Designing an antibody Fv against a Streptomyces antibiotic biosynthesis monooxygenase

The site on this Streptomyces antibiotic biosynthesis monooxygenase is mostly helical and crowded with charge. Acidic side chains dominate, with basic ones scattered among them and little plainly hydrophobic surface. A binder has to satisfy those charges while finding somewhere to pack. Nothing here has been made or assayed: all structures and binding effects are computed predictions.

Target sequence, possibly one domain of the protein: MVFTSVRTEGDGGYGETAGRLEELVKDVPGFLGMDSARTPGGLGITVGYFRDEDAIKEWRSDMEHRAAQKRGREEWYESYTLHIAKVERSHGFRK

Starting Fv: VH: QVQLVQSGAEVKKPGSSVKVSCKASGGISKRDIISWVRQAPGQGLEWMGGILLLFGSTNYAQKFQGRVTITADESTSTAYMELSSLRSEDTAVYYCARYTRSQPGKHFWGQGTLVTVSS VL: DIQMTQSPSSLSASVGDRVTITCRASQSVLKRLNWYQQKPGKAPKLLIYAAKYLQSGVPSRFSGSGSGTDFTLTISSLQPEDFATYYCQQLLEFPYTFGQGTKVEIK

This is the structural model for those sequences.
């Protein structure tokens, strides 16, 4: 799952809610991890890694996640996109 | 053991409101979802709405949207369901139920509260 | 909303019979499905959670199977205390809808 967003000005409780959601996603069966970055200009990208589409469906169906999405449309985001993609290949390097 | 204890039976007139309480004894988690389910005489189970304690977030079935309000007091581990503009077809037993997605086997029901709406 | 359809709506059976009740969801509910038993005047009693796990204190003659859209509750050898109404409920996403119920009666 790739979530790309542009934040509105002001916090509106975003930081607290984002932290809560990060705690909750760890309980989702098949969640593998996440990476997130946000610029000072409000552009943010969050990549959630899930074992399969069932794990993604578990997360998307979560009541807290849905409540946060609604609040985000009303208070936190100017815009966002969500992409669900399958990893066909993976390669890493660590120095 | 977790138990859900509901407030007692009520008799109400059409157009009035009822507020039913549901107290969870034993530990209750902020990740719990408290649902309200009703059953009219001779009918099946009908999900009305629920509250996630972590955010106080609520969701209501479309049929009850605008008439039902679900709240919770975390300090007393008590949830409330208020149904307004009562009609005779709202006569039912009202149940609270606790569910936690990370522990799906810990799903408990209150004893039920009969609400009778009659003139 | 996810619609849950039980089959049959009622059945008549004898003690010792094998009973099968099915529940179909209008879209996948993964394994987030519960089965309940309800006797008149009492709250529903949880039998099976997460499609297949037996709740503590429930006799082993009860079993659940399925995932996605098609689920089955089986009673391997019906006992006198098993005459009741049975419900399925999906718990994947709000509203947590119920099936319409299956009444199991004495033949």
């Amino acid at each position: 799952m790739v979530f790309t967003s542009v934040r509105t000005e002001g916090d509106g409780g975003y930081g607290e809610t984002a932290g809560r959601l990060e705690e909750l996603v760890k309980d989702v069966p098949g969640f593998l991890g996440m990476d997130s970055a946000r610029t000072p200009g409000g552009l943010g990208i969050t990549v959630g890694y899930f074992r399969d589409e069932d794990a993604i469906k578990e997360w998307r169906s979560d009541m807290e996640h849905r409540a946060a999405q609604k609040r985000g449309r009303e208070e936190w985001y100017e815009s966002y996109t969500l992409h669900i993609a399958k990893v066909e290949r993976s390669h890493g390097f660590r120095k | 053991q977790v138990q859900l204890v509901q407030s007692g039976a009520e008799v109400k007139k059409p157009g009035s409101s009822v507020k039913v309480s549901c107290k969870a004894s034993g530990g209750i988690s902020k990740r719990d979802i408290i649902s309200w389910v009703r059953q009219a005489p001779g009918q099946g189970l009908e999900w009305m709405g629920g509250i996630l304690l972590l955010f106080g977030s609520t969701n209501y079935a479309q049929k009850f949207q605008g008439r039902v309000t679900i709240t919770a007091d975390e300090s007393t581990s008590t949830a409330y369901m208020e149904l307004s503009s009562l009609r005779s077809e709202d006569t039912a037993v009202y149940y609270c139920a606790r569910y936690t997605r990370s522990q799906p086997g810990k799903h408990f029901w209150g004893q039920g509260t009969l609400v009778t709406v009659s003139s | 909303d996810i619609q849950m359809t039980q089959s049959p709506s009622s059945l008549s059976a004898s003690v010792g019979d094998r009973v099968t009740i099915t529940c179909r969801a209008s879209q996948s509910v993964l394994k987030r499905l519960n089965w309940y038993q309800q006797k008149p005047g009492k709250a529903p009693k949880l039998l099976i959670y997460a499609a297949k796990y037996l709740q503590s204190g429930v006799p082993s003659r009860f079993s659940g199977s399925g995932s996605g859209t098609d689920f089955t509750l089986t009673i391997s050898s019906l006992q006198p205390e098993d005459f009741a109404t049975y419900y399925c409920q999906q718990l994947l996403e709000f509203p947590y809808t119920f099936g319409q119920g299956t009444k199991v009666e004495i033949k």

Numbering runs sequentially along each chain. Binder residues carry VH or VL, and unprefixed residues belong to the target. Each step modifies the current lead, the best design so far, which at first is the starting Fv.

1. The changes are VH L52K + VH L54F + VH R101Q + VL L92G. Beforehand, VH L52 packs against M63 and E64, VH L54 against R20 and E64, and VL L92 against K57 and S61, while VH R101 forms salt bridges with E58 and D62. The variant scores far below the current lead and is dropped. It has no reliable pose. Lost packing and lost charge pairing are both plausible causes, but no single change can be blamed.

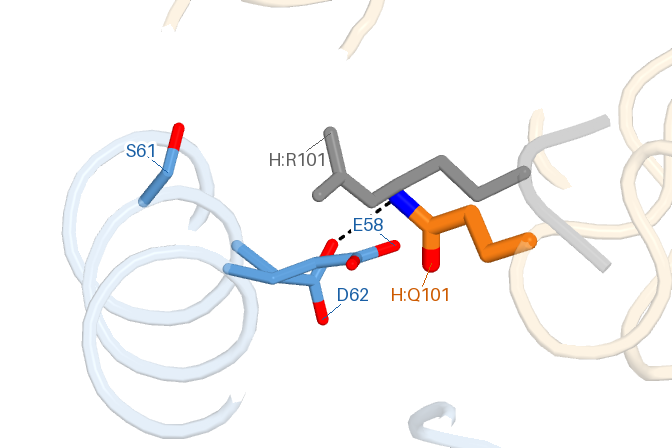
VH R101Q near E58, S61 and D62, with the old side chain gray, the new one orange and target residues blue. Here and below, any dashes link polar atoms that lie close in one sampled model; a bond that most other predictions lack is treated as absent in the text.

2. VH R101S alone replaces the CDR-H3 arginine that pairs with E58 and D62 and hydrogen-bonds to the E58 backbone. The change is predicted to be harmful, so arginine stays. The model cannot place this variant with confidence. Serine probably lacks both the reach and the positive charge that this acidic patch calls for.

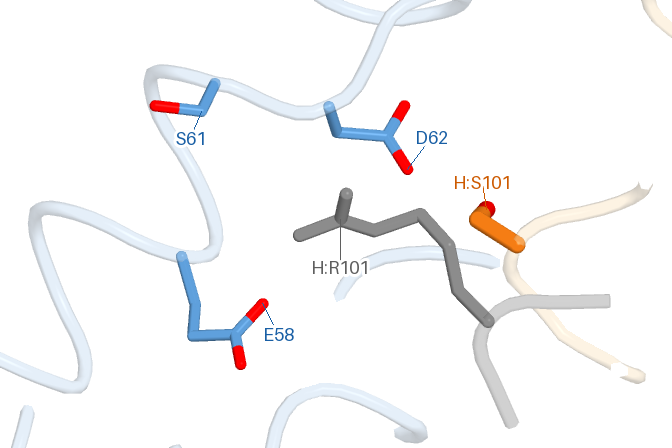
VH R101S with target E58, S61 and D62.

3. VL F94P swaps out a CDR-L3 ring that rests on M63. The variant scores about level with the current lead and is not adopted. Proline gives up the M63 packing and only grazes R66, which suggests that phenylalanine contributes little here.

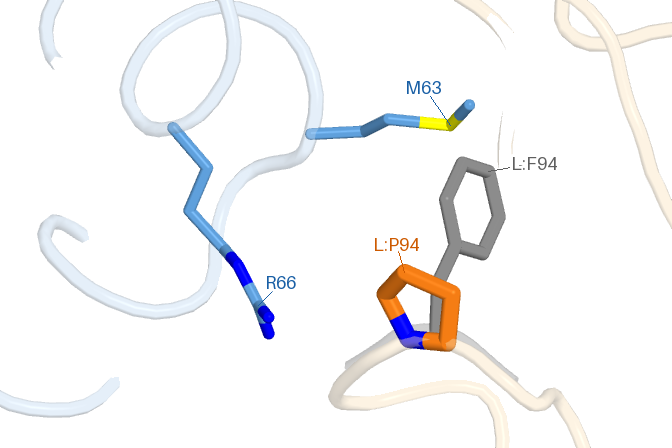
VL F94P beside target M63 and R66.

4. VL E93R reverses the charge of a CDR-L3 residue that hydrogen-bonds to S61. It scores below the current lead and is set aside. No dependable pose emerges, so the reason is tentative: although the site is acidic overall, this loop lies near K57 and R66, which could repel an arginine.

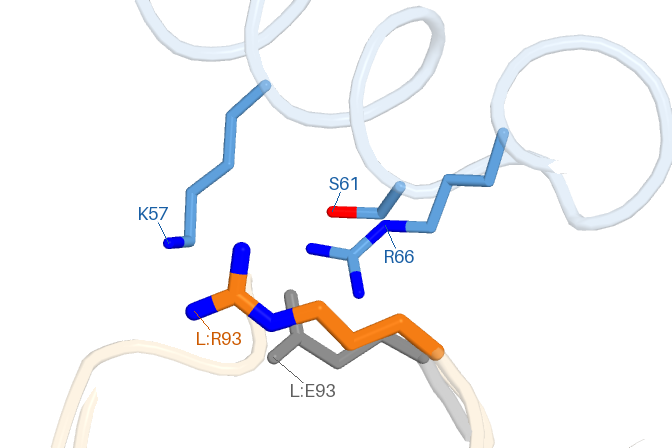
VL E93R laid onto the earlier design's pose, with target K57, S61 and R66.

5. VH L54I moves the branch point of a CDR-H2 side chain lying against R20 and E64. The change is predicted to be harmless but brings no gain, and leucine remains. Isoleucine packs on R20 and L24 and makes a backbone hydrogen bond with R20. VH F55 reaches L21, while VH R101 loses its packing on D62. These similar-sized aliphatic residues seem to trade contacts of similar worth.

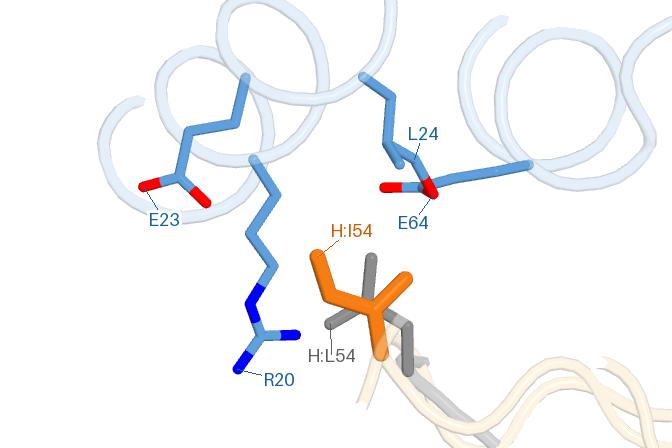
VH L54I among target R20, E23, L24 and E64.

6. VL F94M puts a flexible thioether in place of the ring on M63. This is predicted to be helpful, and the variant becomes the current lead. Methionine keeps the M63 packing and adds a backbone hydrogen bond with R66. Elsewhere, VH L52 and VH F55 gain L24, while VH L52 leaves M63 and VH L54 leaves R20 and E64. A pliable side chain may let the Fv settle better than either ring does, though the gain cannot be traced to one contact.

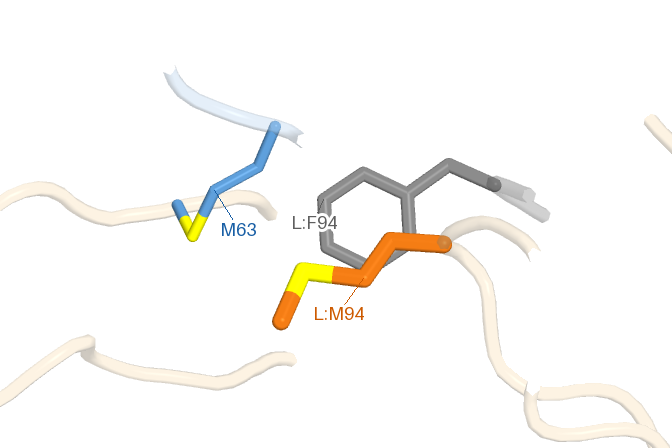
VL F94M against target M63.

7. VH L54F enlarges a residue that now only brushes E23 and L24. The variant scores above the current lead and replaces it. The pose shifts, and the ring lies across E16, T17 and R20, probably covering the nonpolar parts of their side chains better than leucine can. VH L52 returns to M63. VH R31 gives up its D27 salt bridge and packs on R20 despite their like charges. The same change was part of step 1, showing how a combination can conceal a useful substitution.

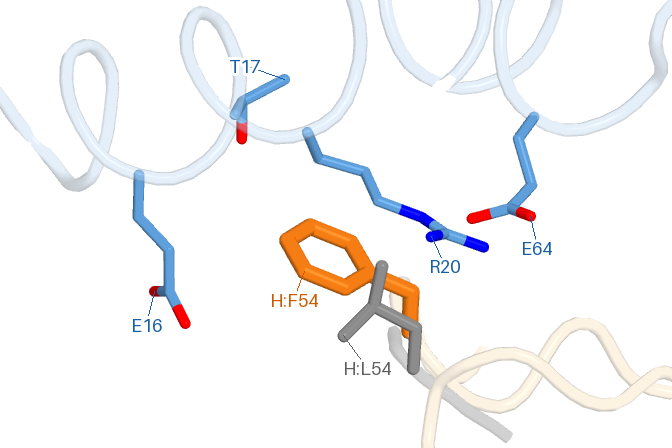
VH L54F with target E16, T17, R20 and E64, the old binder laid onto the new pose.

8. VL S28W introduces a bulky indole in CDR-L1, where serine scarcely reaches K57. The change is predicted to be very harmful and is not kept. Tryptophan does pack on K57, but VH R101 loses its hydrogen bonds to S61 and the E58 backbone, and VH S102 leaves D27. The added bulk may disturb the seating of the Fv, although these contacts alone do not establish why the drop is so large.

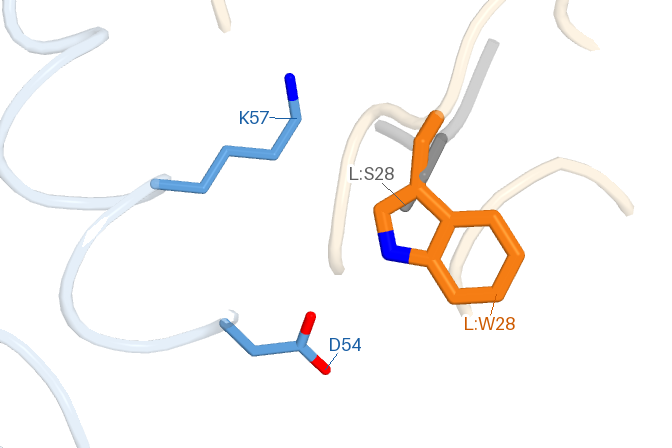
VL S28W near target D54 and K57.

9. VH H107R alters a CDR-H3 residue with no persistent target contact. The result scores far below the current lead, so histidine is retained. Arginine makes no steady contact either. VH R101 exchanges its hydrogen bonds with S61 and the E58 backbone for one with the L24 backbone, and VH S102 comes off D27. The effect appears indirect, perhaps through the shape of the loop.

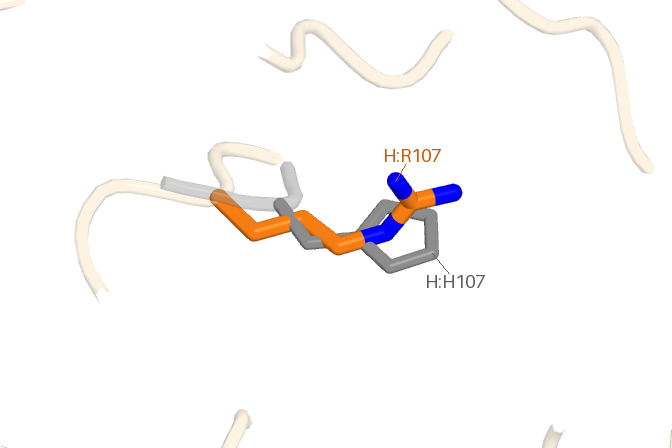
VH H107R, with no target residue close enough to be drawn.

10. VH S102T adds a methyl group to the CDR-H3 serine resting on D27. The predicted effect is neutral, leaving the current lead in place. Threonine holds the D27 contact, and VH R101 again switches its hydrogen bonding to L24, this time also packing there. Since that switch costs little here, it is unlikely to explain step 9 by itself.

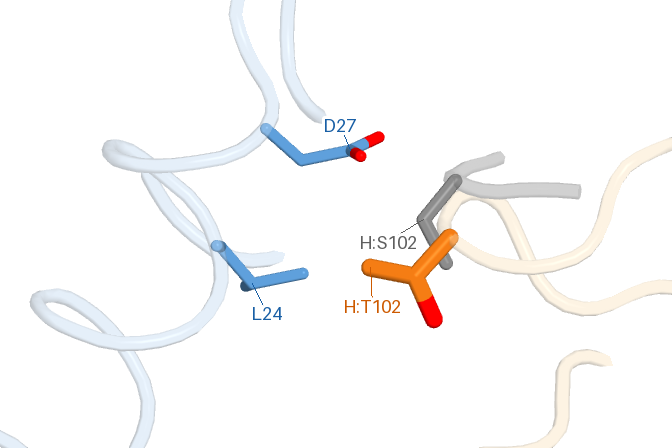
VH S102T with target L24 and D27.

11. VH F54I replaces the ring spanning E16, T17 and R20 with a branched aliphatic group. This scores far below the current lead, and phenylalanine stays. Isoleucine packs on R20 and E64 but misses E16 and T17. VH R31 returns to D27, and VH K30 comes close to the like-charged R20. Together with steps 5 and 7, this suggests that a broad aromatic face matters more here than hydrophobicity alone.

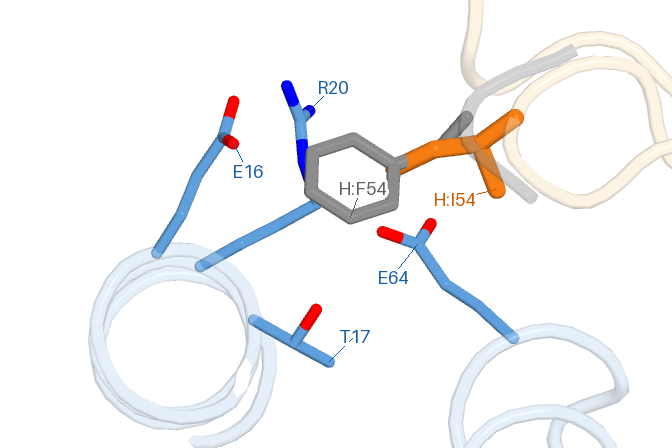
VH F54I among target E16, T17, R20 and E64.

12. VH F55L shrinks the neighboring CDR-H2 ring, which packs against T17, E64, A67 and A68. The change is predicted to be harmful and is rejected. Leucine only skims T17 and E64, VH F54 slips off E16, and VH R31 trades E23 for D27. The larger ring probably fills the space over the small alanines and helps position its neighbor.

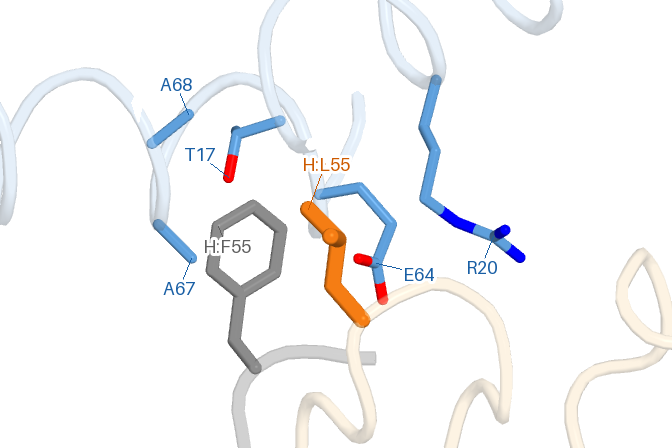
VH F55L with target T17, R20, E64, A67 and A68.

13. This step combines VH K30Y + VH N59Q + VL L30I + VL L92F. VH K30 and VH N59 lightly touch E64 and M63, respectively; VL L30 packs on D54, K57 and E58, and VL L92 on S61. The set scores far below the current lead and is discarded. VH Y30 finds no steady partner, VH Q59 remains marginal, and VL I30 loses K57. VL F92 gains K57 packing and a backbone hydrogen bond with S61, but VH R31 moves from R20 and E23 to D27. The Fv may be seated less well overall, with no one change identifiable as the cause.

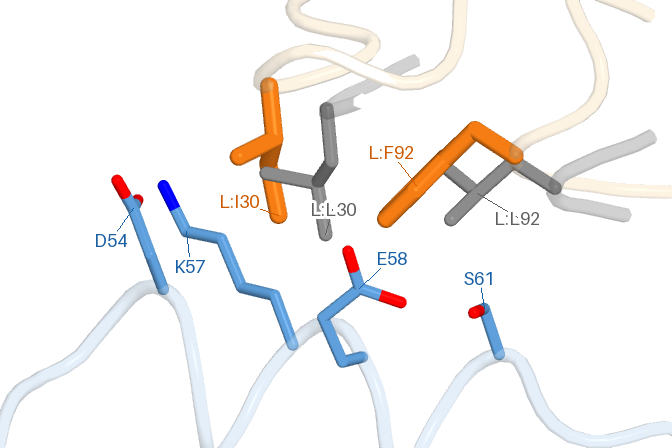
VL L30I + VL L92F beside target D54, K57, E58 and S61.

14. The changes are VH G56D + VH T100R + VL S28W + VL L30V. Neither VH position has a steady target contact, VL S28 grazes K57, and VL L30 packs on D54, K57 and E58. Together they are predicted to be helpful, and all pass into the current lead. VL W28 packs on K57 and hydrogen-bonds to D54, while VL V30 preserves the leucine's contacts. VL L92 gains K57 packing and a backbone hydrogen bond with S61. The new VH residues still make no lasting contact. Tryptophan alone fared badly in step 8, so the smaller valine may make room for it, but indirect help from the VH changes is also possible.

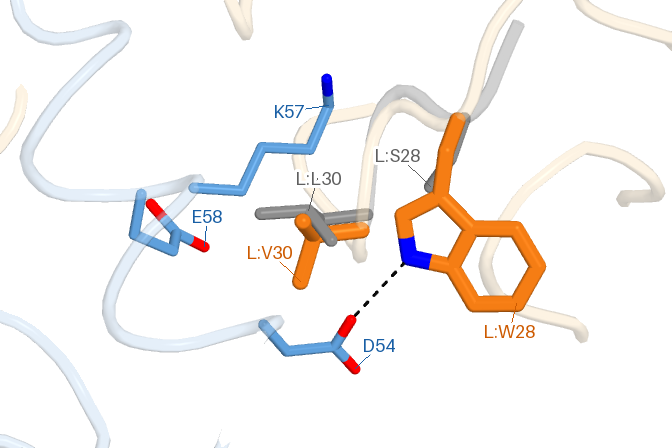
VL L30V + VL S28W with target D54, K57 and E58.

15. The variant carries VH L52V + VH F54N + VL E93S + VL M94F. In the current lead, VH L52 and VL M94 pack on M63, VH F54 covers E16, T17 and R20, and VL E93 forms a salt bridge with R66. The combination is predicted to be very harmful and goes no further. VH V52 and VL F94 both reach M63, but VH N54 packs on and hydrogen-bonds to E64 instead, and VL S93 cannot keep the salt bridge. Losing the ring and the charge pair fits earlier steps, though their shares cannot be separated.

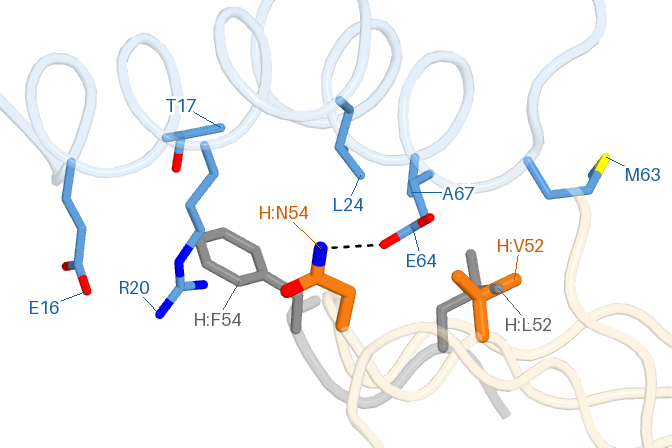
VH F54N + VH L52V among target E16, T17, R20, L24, M63, E64 and A67.

16. Here the changes are VH L52R + VH F54I + VH Y99D + VH S102K. VH L52 sits on M63, VH F54 on E16, T17 and R20, and VH S102 on D27; VH Y99 has no steady contact. The variant scores below the current lead, which stands. In a shifted pose, VH R52 forms a salt bridge with D62 and VH K102 with D27, while VH D99 stays unengaged. VH I54 barely reaches E23 and L24, and VH F55 leaves T17. The new charge pairs apparently fail to offset the lost packing, though no change is isolated.

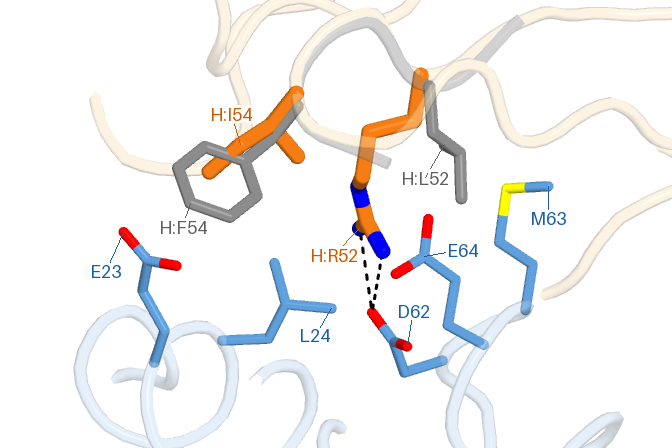
VH L52R + VH F54I with target E23, L24, D62, M63 and E64, the old binder laid onto the new pose.

17. VH S102V removes the hydroxyl from the residue lying against D27. The change is predicted to be harmless, without an advantage, so serine is kept. Valine still packs on D27, suggesting that the hydroxyl is dispensable. VH R101 loses its salt bridge with E58 and its hydrogen bonds to E58 and S61, but bonds to the L24 backbone and remains paired with D62. New packing of VL L92 on E58 and VL E93 on R66 may compensate.

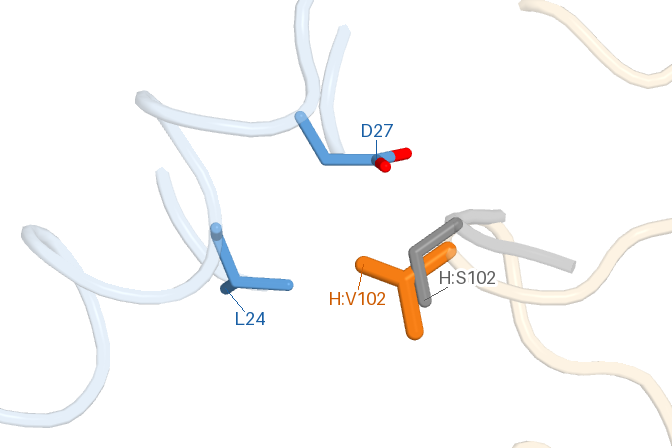
VH S102V beside target L24 and D27.

The best design is the one from step 14, carrying VH L54F + VH G56D + VH T100R + VL S28W + VL L30V + VL F94M. It scores far above the starting Fv, and its interface is predicted with confidence.

Final Fv: VH: QVQLVQSGAEVKKPGSSVKVSCKASGGISKRDIISWVRQAPGQGLEWMGGILLFFDSTNYAQKFQGRVTITADESTSTAYMELSSLRSEDTAVYYCARYRRSQPGKHFWGQGTLVTVSS VL: DIQMTQSPSSLSASVGDRVTITCRASQWVVKRLNWYQQKPGKAPKLLIYAAKYLQSGVPSRFSGSGSGTDFTLTISSLQPEDFATYYCQQLLEMPYTFGQGTKVEIK

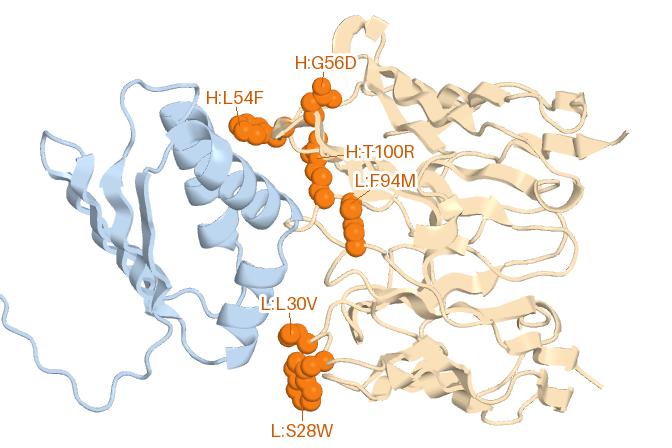
The whole final complex, with the target pale blue, the binder pale orange and side chains that differ from the start as orange spheres.

For this target, the predictions favor broad packing across the helices, supported by well-placed charges. They favor phenylalanine at VH 54, over E16, T17 and R20, and at VH 55, over T17, E64, A67 and A68. M63 is met by leucine at VH 52 and a flexible methionine at VL 94. Charge should match the local surface, with arginine at VH 101 facing E58 and D62 and glutamate at VL 93 facing R66. VH R31 with E23, VL R32 with E58 and VL L92 on K57 and S61 complete the modelled interface, though none is varied alone. VH 102 accepts small residues, polar or not. Tryptophan at VL 28 is favored only in the company of VL V30, VH D56 and VH R100.

The predictions argue against shrinking either CDR-H2 ring, replacing VH R101 with a short neutral residue, or putting arginine at VL 93 or VH 107 simply because the site is acidic.